# Minibinder variants against an archaeal dinitrogenase iron-molybdenum cofactor protein

Target sequence: MLFRWLTMRIAFASDMDKGLESIVSRKFGRSAYFIIVELDDNKNILKVESIKNPASMAAGGAGIKAVQELVNRSVDIAVAGAFGPNAMAALVETGIKYYTISDVSVKEALEKVLSG

Starting minibinder and first template: SEEELKELMDLIKDFFKDDDDKYTIIPDDDGTVTVSSGNEDVIDALIEYLESKGYAVYPNYLKTKKGKTYYAVVSPKRLQ

Predicted structure:
Amino acid sequence: MLFRWLTMRIAFASDMDKGLESIVSRKFGRSAYFIIVELDDNKNILKVESIKNPASMAAGGAGIKAVQELVNRSVDIAVAGAFGPNAMAALVETGIKYYTISDVSVKEALEKVLSG
Amino acid sequence: SEEELKELMDLIKDFFKDDDDKYTIIPDDDGTVTVSSGNEDVIDALIEYLESKGYAVYPNYLKTKKGKTYYAVVSPKRLQ
């Protein structure tokens, strides 16, 4: 039984759709995908899914659109190499924590986020 | 350009009559400017105003636990 209130969802920006093997992108708002890892309260992985990032081709406001998608998916933490100023403001306003990590696998980035 | 950005930001500030409590303005790395407010009517009025001045404006919103934040994303280059 999954208790939604007890789970944590972490989104990793990536240009790859390879689950935990995906490489975390340097850019948040225009990555092609988000790799979303759902964890239980013991930090066990419950689910790994990839979504296409609807903001990747936006004419403007990609950071805000990307945060909107993460909010819609109940994401608690966002991970990418860099966040623009409007994305950072939106993450703060929605209560989504963020970490700057890139050029490593999602698996490695997840370990860094969970240890620190 | 820097001059185009300044002109746009001056128009936005003039629209609000320098009342900084009604909006937030943040220039972005892509050259656009984002104006936000918790008041949809304020953002809708700003969009109409900027469009009347020849700007392309891209509306957006963000759901928060306390409600919605509304955005106008504006390129400093005018439509011809």

All structures and binding effects described here are computed, and none is measured.

## 1. p.Asp28Tyr

The p.Asp28Tyr variant's affinity is estimated to be far lower than the template's. Asp28, on the binder's first strand, rests against target Asn86 and hydrogen-bonds to it. The variant cannot be placed reliably on the target, so a poor fit of the bulky ring is only an inference.

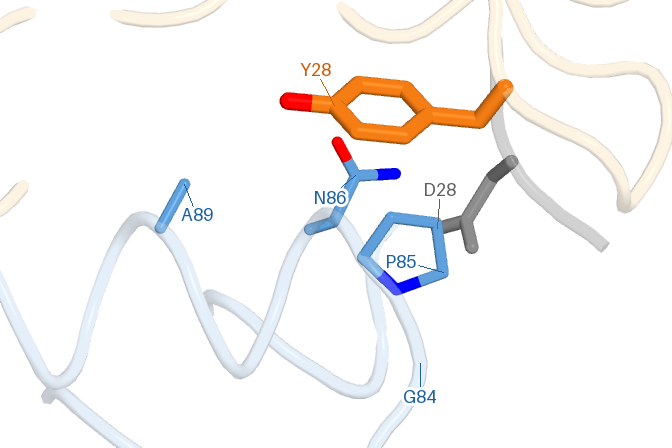
Binder p.Asp28Tyr near target Gly84, Pro85, Asn86 and Ala89, with the old side chain gray, the new one orange and target residues blue. Only one of the repeated predictions is pictured each time, with dashes for its possible hydrogen bonds; only those that persist from model to model count as bonds in the text.

## 2. p.Asn60Leu

Once p.Asn60Leu is introduced, the design is predicted to bind more tightly. On the binder's third strand, Asn60 touches target Ile64, while leucine reaches Gly61 as well. A nonpolar side chain plausibly suits this hydrophobic patch better than an amide.

Elsewhere, binder Asp30 gains a salt bridge with target Arg30, binder Lys65 meets target Thr94, and binder Tyr58 leaves target Ala59. This variant becomes the template.

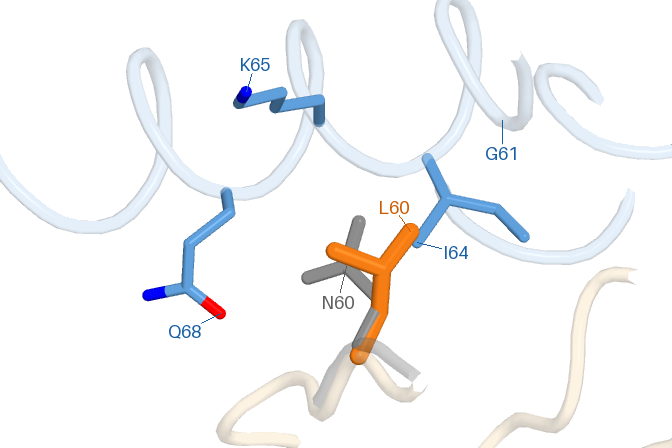
Binder p.Asn60Leu near target Gly61, Ile64, Lys65 and Gln68.

## 3. p.Tyr71Leu

Against the template, the p.Tyr71Leu variant loses on predicted affinity. Both side chains contact target Ile64 from the fourth strand, but binder Leu62 no longer touches target Val67. The broad aromatic ring may support the surrounding packing better than leucine does. Tyrosine stays.

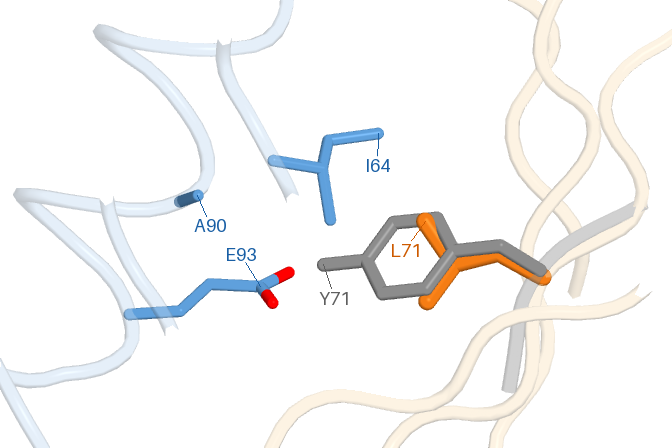
Binder p.Tyr71Leu near target Ile64, Ala90 and Glu93.

## 4. p.Leu60Ile and p.Leu62Ala

Flagging p.Leu60Ile with p.Leu62Ala: predicted to be far looser than the template. On the third strand, binder Leu60 covers target Gly61 and Ile64, and binder Leu62 nestles among target Val67, Gln68, Ala90 and Thr94. No dependable bound structure emerges for the variant. Alanine removes hydrophobic bulk and isoleucine branches closer to the backbone, so either could spoil the fit. Both leucines stay.

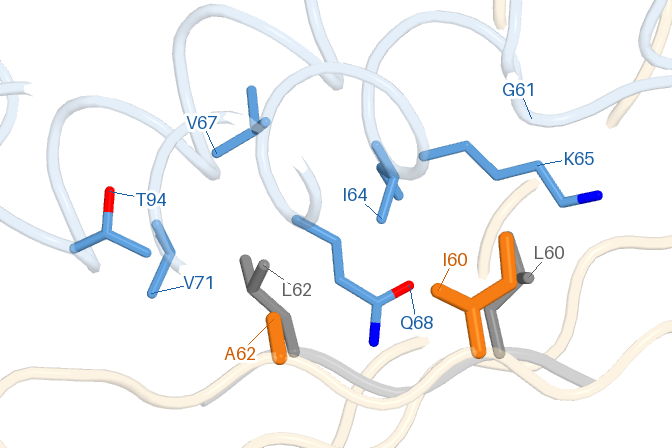
Binder p.Leu60Ile and p.Leu62Ala near target Gly61, Ile64, Val67, Gln68 and Thr94.

## 5. p.Asp28Asn

p.Asp28Asn versus the template in modelled binding: a large advantage to the template. Asparagine keeps the hydrogen bond to target Asn86 but loses the close packing there. Binder Ile26 also loses its backbone hydrogen bond to that residue, binder Asp30 its salt bridge with target Arg30, and binder Val73 its contact with target Gly60.

Asparagine is nearly the size of aspartate, and tyrosine also fares badly here, which suggests that the charged carboxylate helps hold this edge in position.

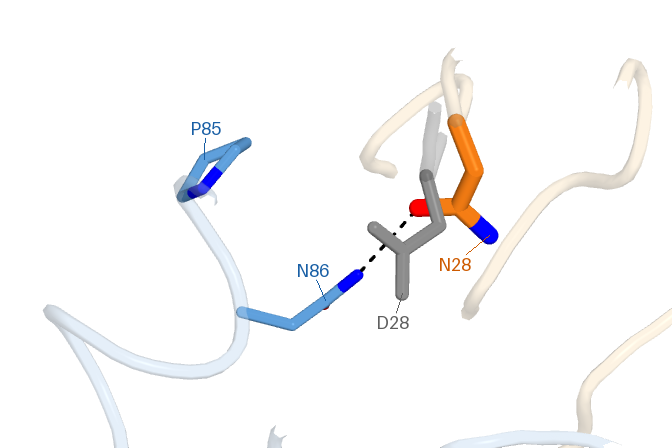
Binder p.Asp28Asn near target Pro85 and Asn86.

## 6. p.Pro27Leu and p.Leu62Ile

For predicted binding, p.Pro27Leu with p.Leu62Ile is detrimental. Binder position 27 only grazes the target with either side chain. Binder Ile62 keeps target Val67 and Gln68 and adds Ile64, but gives up Ala90 and Thr94.

Binder Thr69 settles against target Glu93, while binder Lys65 leaves target Thr94 and binder Ile26 loses its backbone bond to target Asn86. Either the altered branching or a first strand loosened without proline could be responsible. Neither replacement is kept.

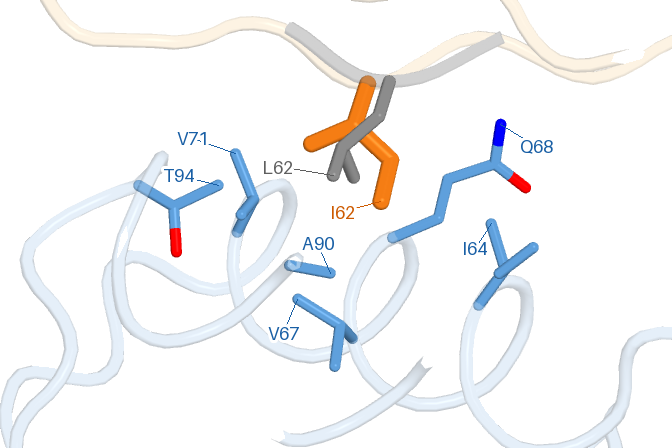
Binder p.Leu62Ile near target Ile64, Val67, Gln68, Ala90 and Thr94.

## 7. p.Ile26Ser and p.Thr69Tyr

With p.Ile26Ser and p.Thr69Tyr, affinity is estimated to fall far below the template's. Binder Ile26 lies against target Pro85 and Asn86, whereas the small, polar serine only brushes them and lacks the backbone bond. On the fourth strand, binder Tyr69 leans on target Glu93 without threonine's hydrogen bond.

Binder Leu60 and Leu62 gain contacts with target Lys65 and Ile64, respectively, but binder Asp28 and Lys65 lose packing. Either replacement may contribute, and both are dropped.

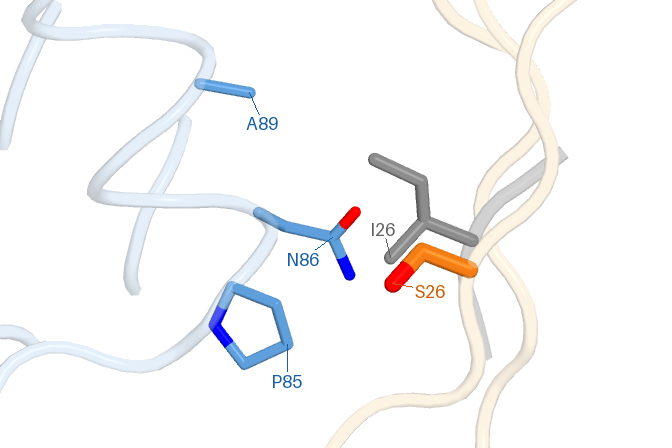
Binder p.Ile26Ser near target Pro85, Asn86 and Ala89.

## 8. p.Asp30Met and p.Leu60Ala

Once p.Asp30Met and p.Leu60Ala are introduced, modelled binding becomes much weaker. Uncharged methionine in the binder loop forfeits the salt bridge with target Arg30, and binder Ala60 retains target Ile64 but not Gly61. Binder Ile26 and Asp28 both lose their hydrogen bonds to target Asn86. New contacts, including binder Tyr58 against target Ala59 and Gly60, apparently do not compensate. The two effects cannot be separated, and the template stands.

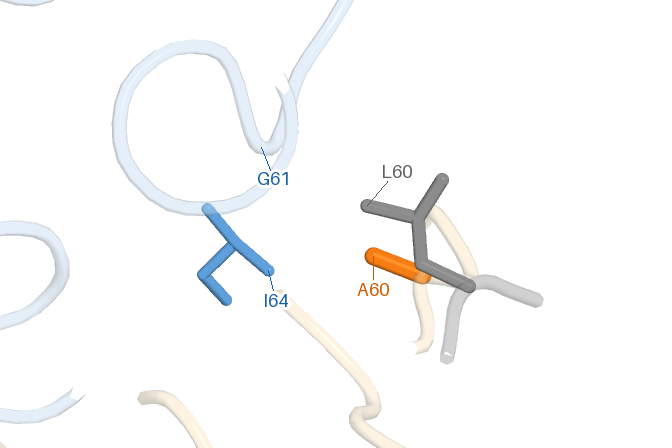
Binder p.Leu60Ala near target Gly61 and Ile64.

## 9. p.Thr34Ala and p.Gly38Lys

Against the template, p.Thr34Ala with p.Gly38Lys wins on predicted affinity. On the second strand, binder Thr34 contacts target Ile64 and hydrogen-bonds to Asn86, while alanine only skims both. In a binder loop, Lys38 forms a salt bridge with target Glu93 where glycine has no lasting contact.

Binder Tyr58 regains target Ala59, binder Lys63 hydrogen-bonds to target Asn72, and binder Lys65 leaves target Thr94. The new charge pair is a plausible cause of the gain, but neither replacement is tested alone. This variant becomes the template.

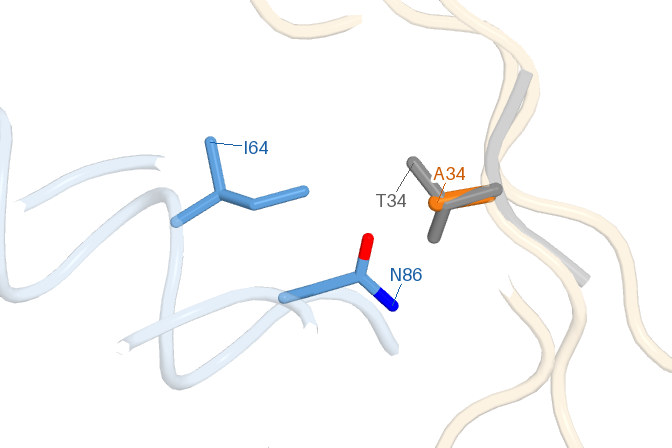
Binder p.Thr34Ala near target Ile64 and Asn86.

## 10. p.Lys13Tyr and p.Lys66Arg

Flagging p.Lys13Tyr with p.Lys66Arg: probably indistinguishable from the template in computed binding. Neither binder position, in the first helix and a loop respectively, holds the target before or after. The bond from binder Lys63 to target Asn72 disappears at no evident cost. The template is unchanged.

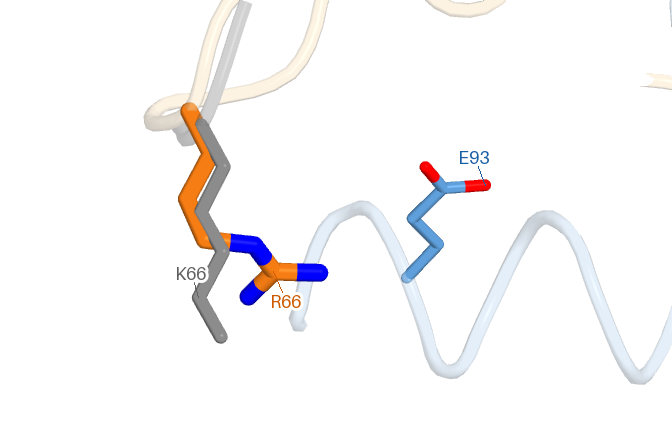
Binder p.Lys66Arg near target Glu93.

## 11. p.Thr64Ser and p.Lys66Arg

p.Thr64Ser with p.Lys66Arg versus the template in predicted binding: a tie. Binder loop position 64 shifts from target Glu93 to Thr94. Binder Arg66 also touches target Thr94 and hydrogen-bonds to the backbone of Val92, while binder Lys63 loses its bond to target Asn72. These exchanges bring no clear net benefit and are not kept.

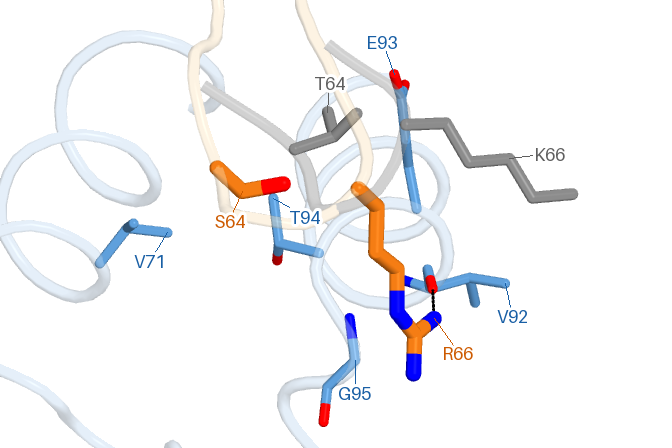
Binder p.Thr64Ser and p.Lys66Arg near target Val92, Glu93 and Thr94.

## 12. p.Lys65Ala

For binding to the target, p.Lys65Ala is predicted to be neutral. In this template, binder Lys65 has no persistent target partner, and alanine finds none either, so shortening it appears to cost nothing. Lysine stays.

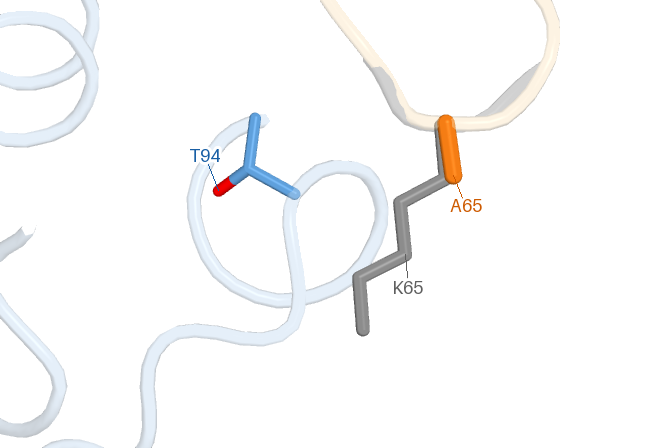
Binder p.Lys65Ala near target Thr94.

## 13. p.Lys66Arg

The p.Lys66Arg variant's affinity is estimated to be close to the template's. Introduced alone, arginine preserves the loop's charge but forms none of the contacts it makes in variant 11. Binder Tyr58 slips off target Ala59 without apparent penalty. The template stands.

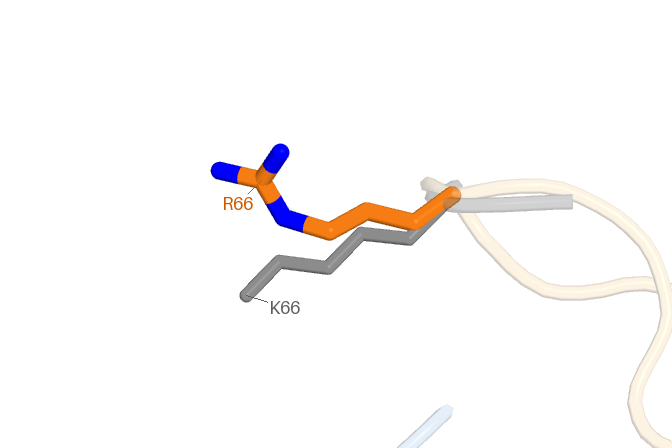
Binder p.Lys66Arg, with no target residue close enough to draw.

## 14. p.Ile26His

Once p.Ile26His is introduced, the design is expected to bind much more weakly. Histidine still touches target Asn86 but loses the backbone hydrogen bond to it and the contact with Pro85. Binder Lys63 also releases target Asn72. In keeping with the serine in variant 7, this suggests that the target's proline ring favors a sizeable aliphatic partner over a polar one. Isoleucine stays.

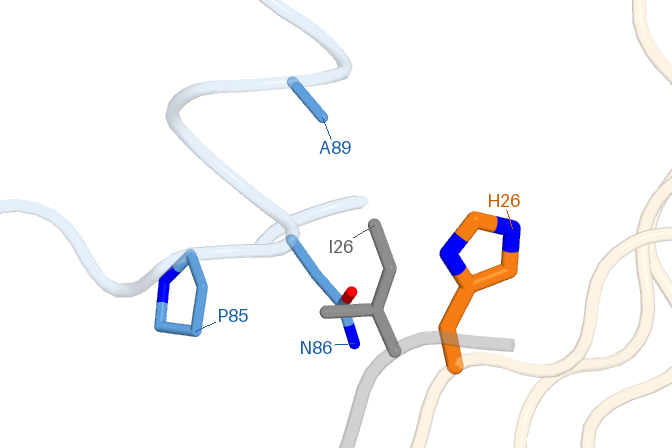
Binder p.Ile26His near target Pro85, Asn86 and Ala89.

## 15. p.Leu79Ile

Against the template, the p.Leu79Ile variant ties on modelled affinity. Neither isomer engages the target from the binder's C-terminal loop, and leucine is retained.

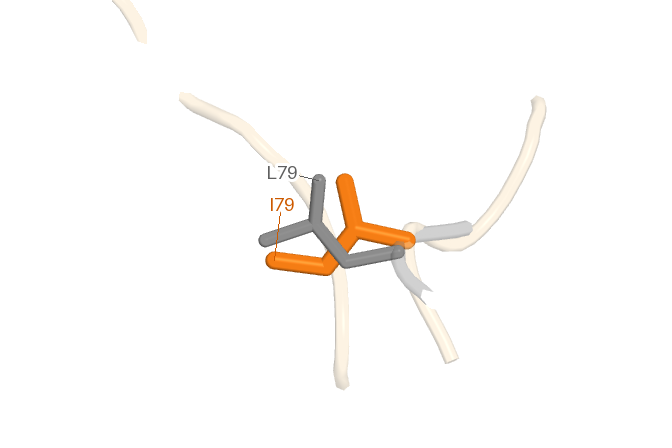
Binder p.Leu79Ile, with no target residue nearby.

## 16. p.Tyr49Phe

Flagging p.Tyr49Phe: predicted to bind much like the template. The replacement removes a hydroxyl on the binder's second helix, where neither ring maintains a target contact. It is not carried forward.

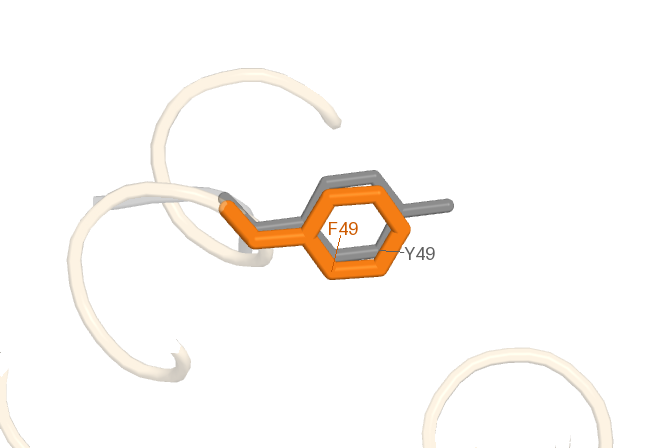
Binder p.Tyr49Phe, with no target residue in range.

## 17. p.Lys53Gln and p.Val74Ile

p.Lys53Gln with p.Val74Ile versus the template in computed binding: a tie. These binder positions, on the second helix and fourth strand, stay out of the interface. The salt bridge between binder Asp30 and target Arg30 is lost, suggesting that it is dispensable. The template is retained.

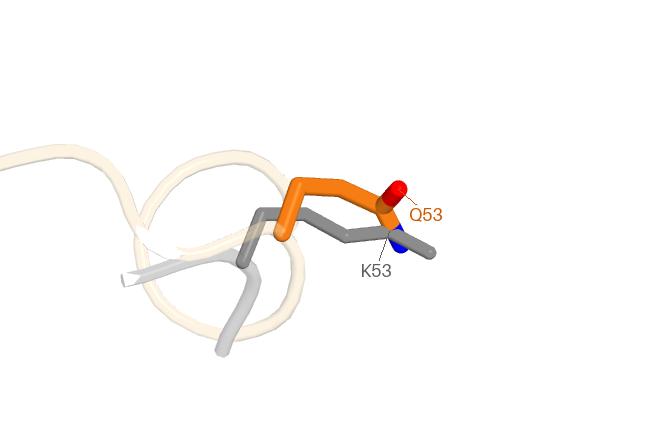
Binder p.Lys53Gln, with no target residue near enough to show.

## 18. p.Lys63Gln and p.Val73His

For predicted binding, p.Lys63Gln with p.Val73His is strongly detrimental. On the third strand, binder Gln63 keeps the backbone hydrogen bond to target Gln68 but loses lysine's packing there and its bond to Asn72. On the fourth, binder His73 contacts target Gly60 and Gly61, as valine does.

Variants 10 and 11 lose the bond to target Asn72 harmlessly, so the lost packing or charge, or a polar ring crowding the glycines, seems a likelier cause. The contacts do not settle which, and neither replacement is kept.

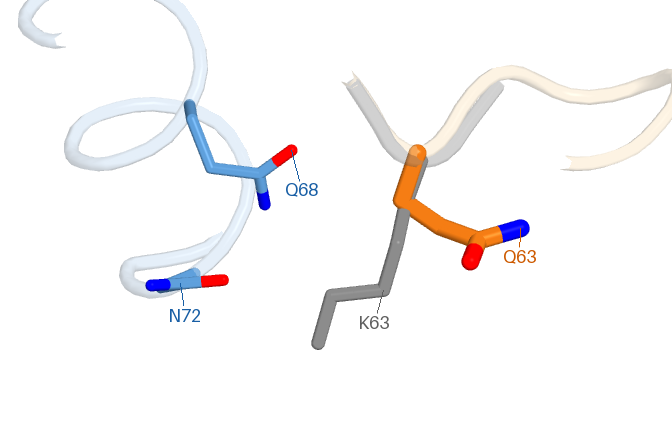
Binder p.Lys63Gln near target Gln68 and Asn72.

## Final design

The best design is variant 9, which carries p.Thr34Ala, p.Gly38Lys and p.Asn60Leu. It is predicted to bind far better than the starting design, through a confidently modelled interface.

Final sequence: SEEELKELMDLIKDFFKDDDDKYTIIPDDDGTVAVSSKNEDVIDALIEYLESKGYAVYPLYLKTKKGKTYYAVVSPKRLQ

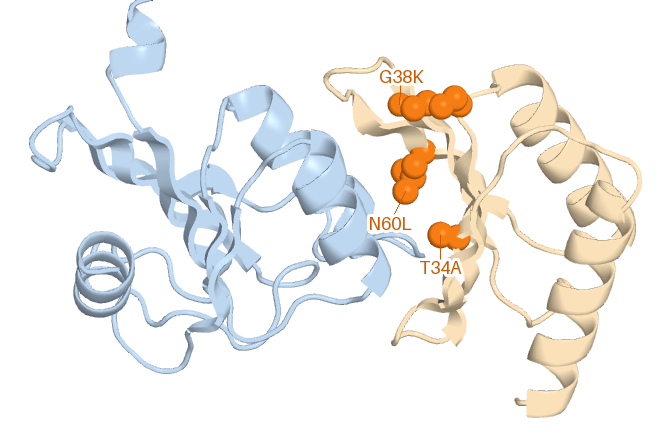
The final complex, with the target pale blue, the binder pale orange and the side chains that differ from the start as orange spheres.

## What this target wants from a binder

The predictions favor a hydrophobic sheet face against the target's helices: binder Leu60 over target Gly61 and Ile64, binder Leu62 among target Val67, Gln68, Ala90 and Thr94, and the aromatic binder Tyr71 beside target Ile64. At target Pro85 and Asn86, they favor the binder's aliphatic Ile26, with its backbone hydrogen bond, and charged Asp28.

Paired replacements give less certain support to binder Lys38 and Thr69 as polar partners for target Glu93, a small alanine at binder position 34, binder Lys63 along target Gln68, and compact binder Val73 against the target's glycine loop. The changes tried in binder loop positions 64 to 66 and away from the interface make little predicted difference.

In the binder, the predictions argue against polar side chains at 26, removing the carboxylate at 28, trading the ring at 71 for leucine and, on paired evidence only, shrinking or rebranching the leucines at 60 and 62.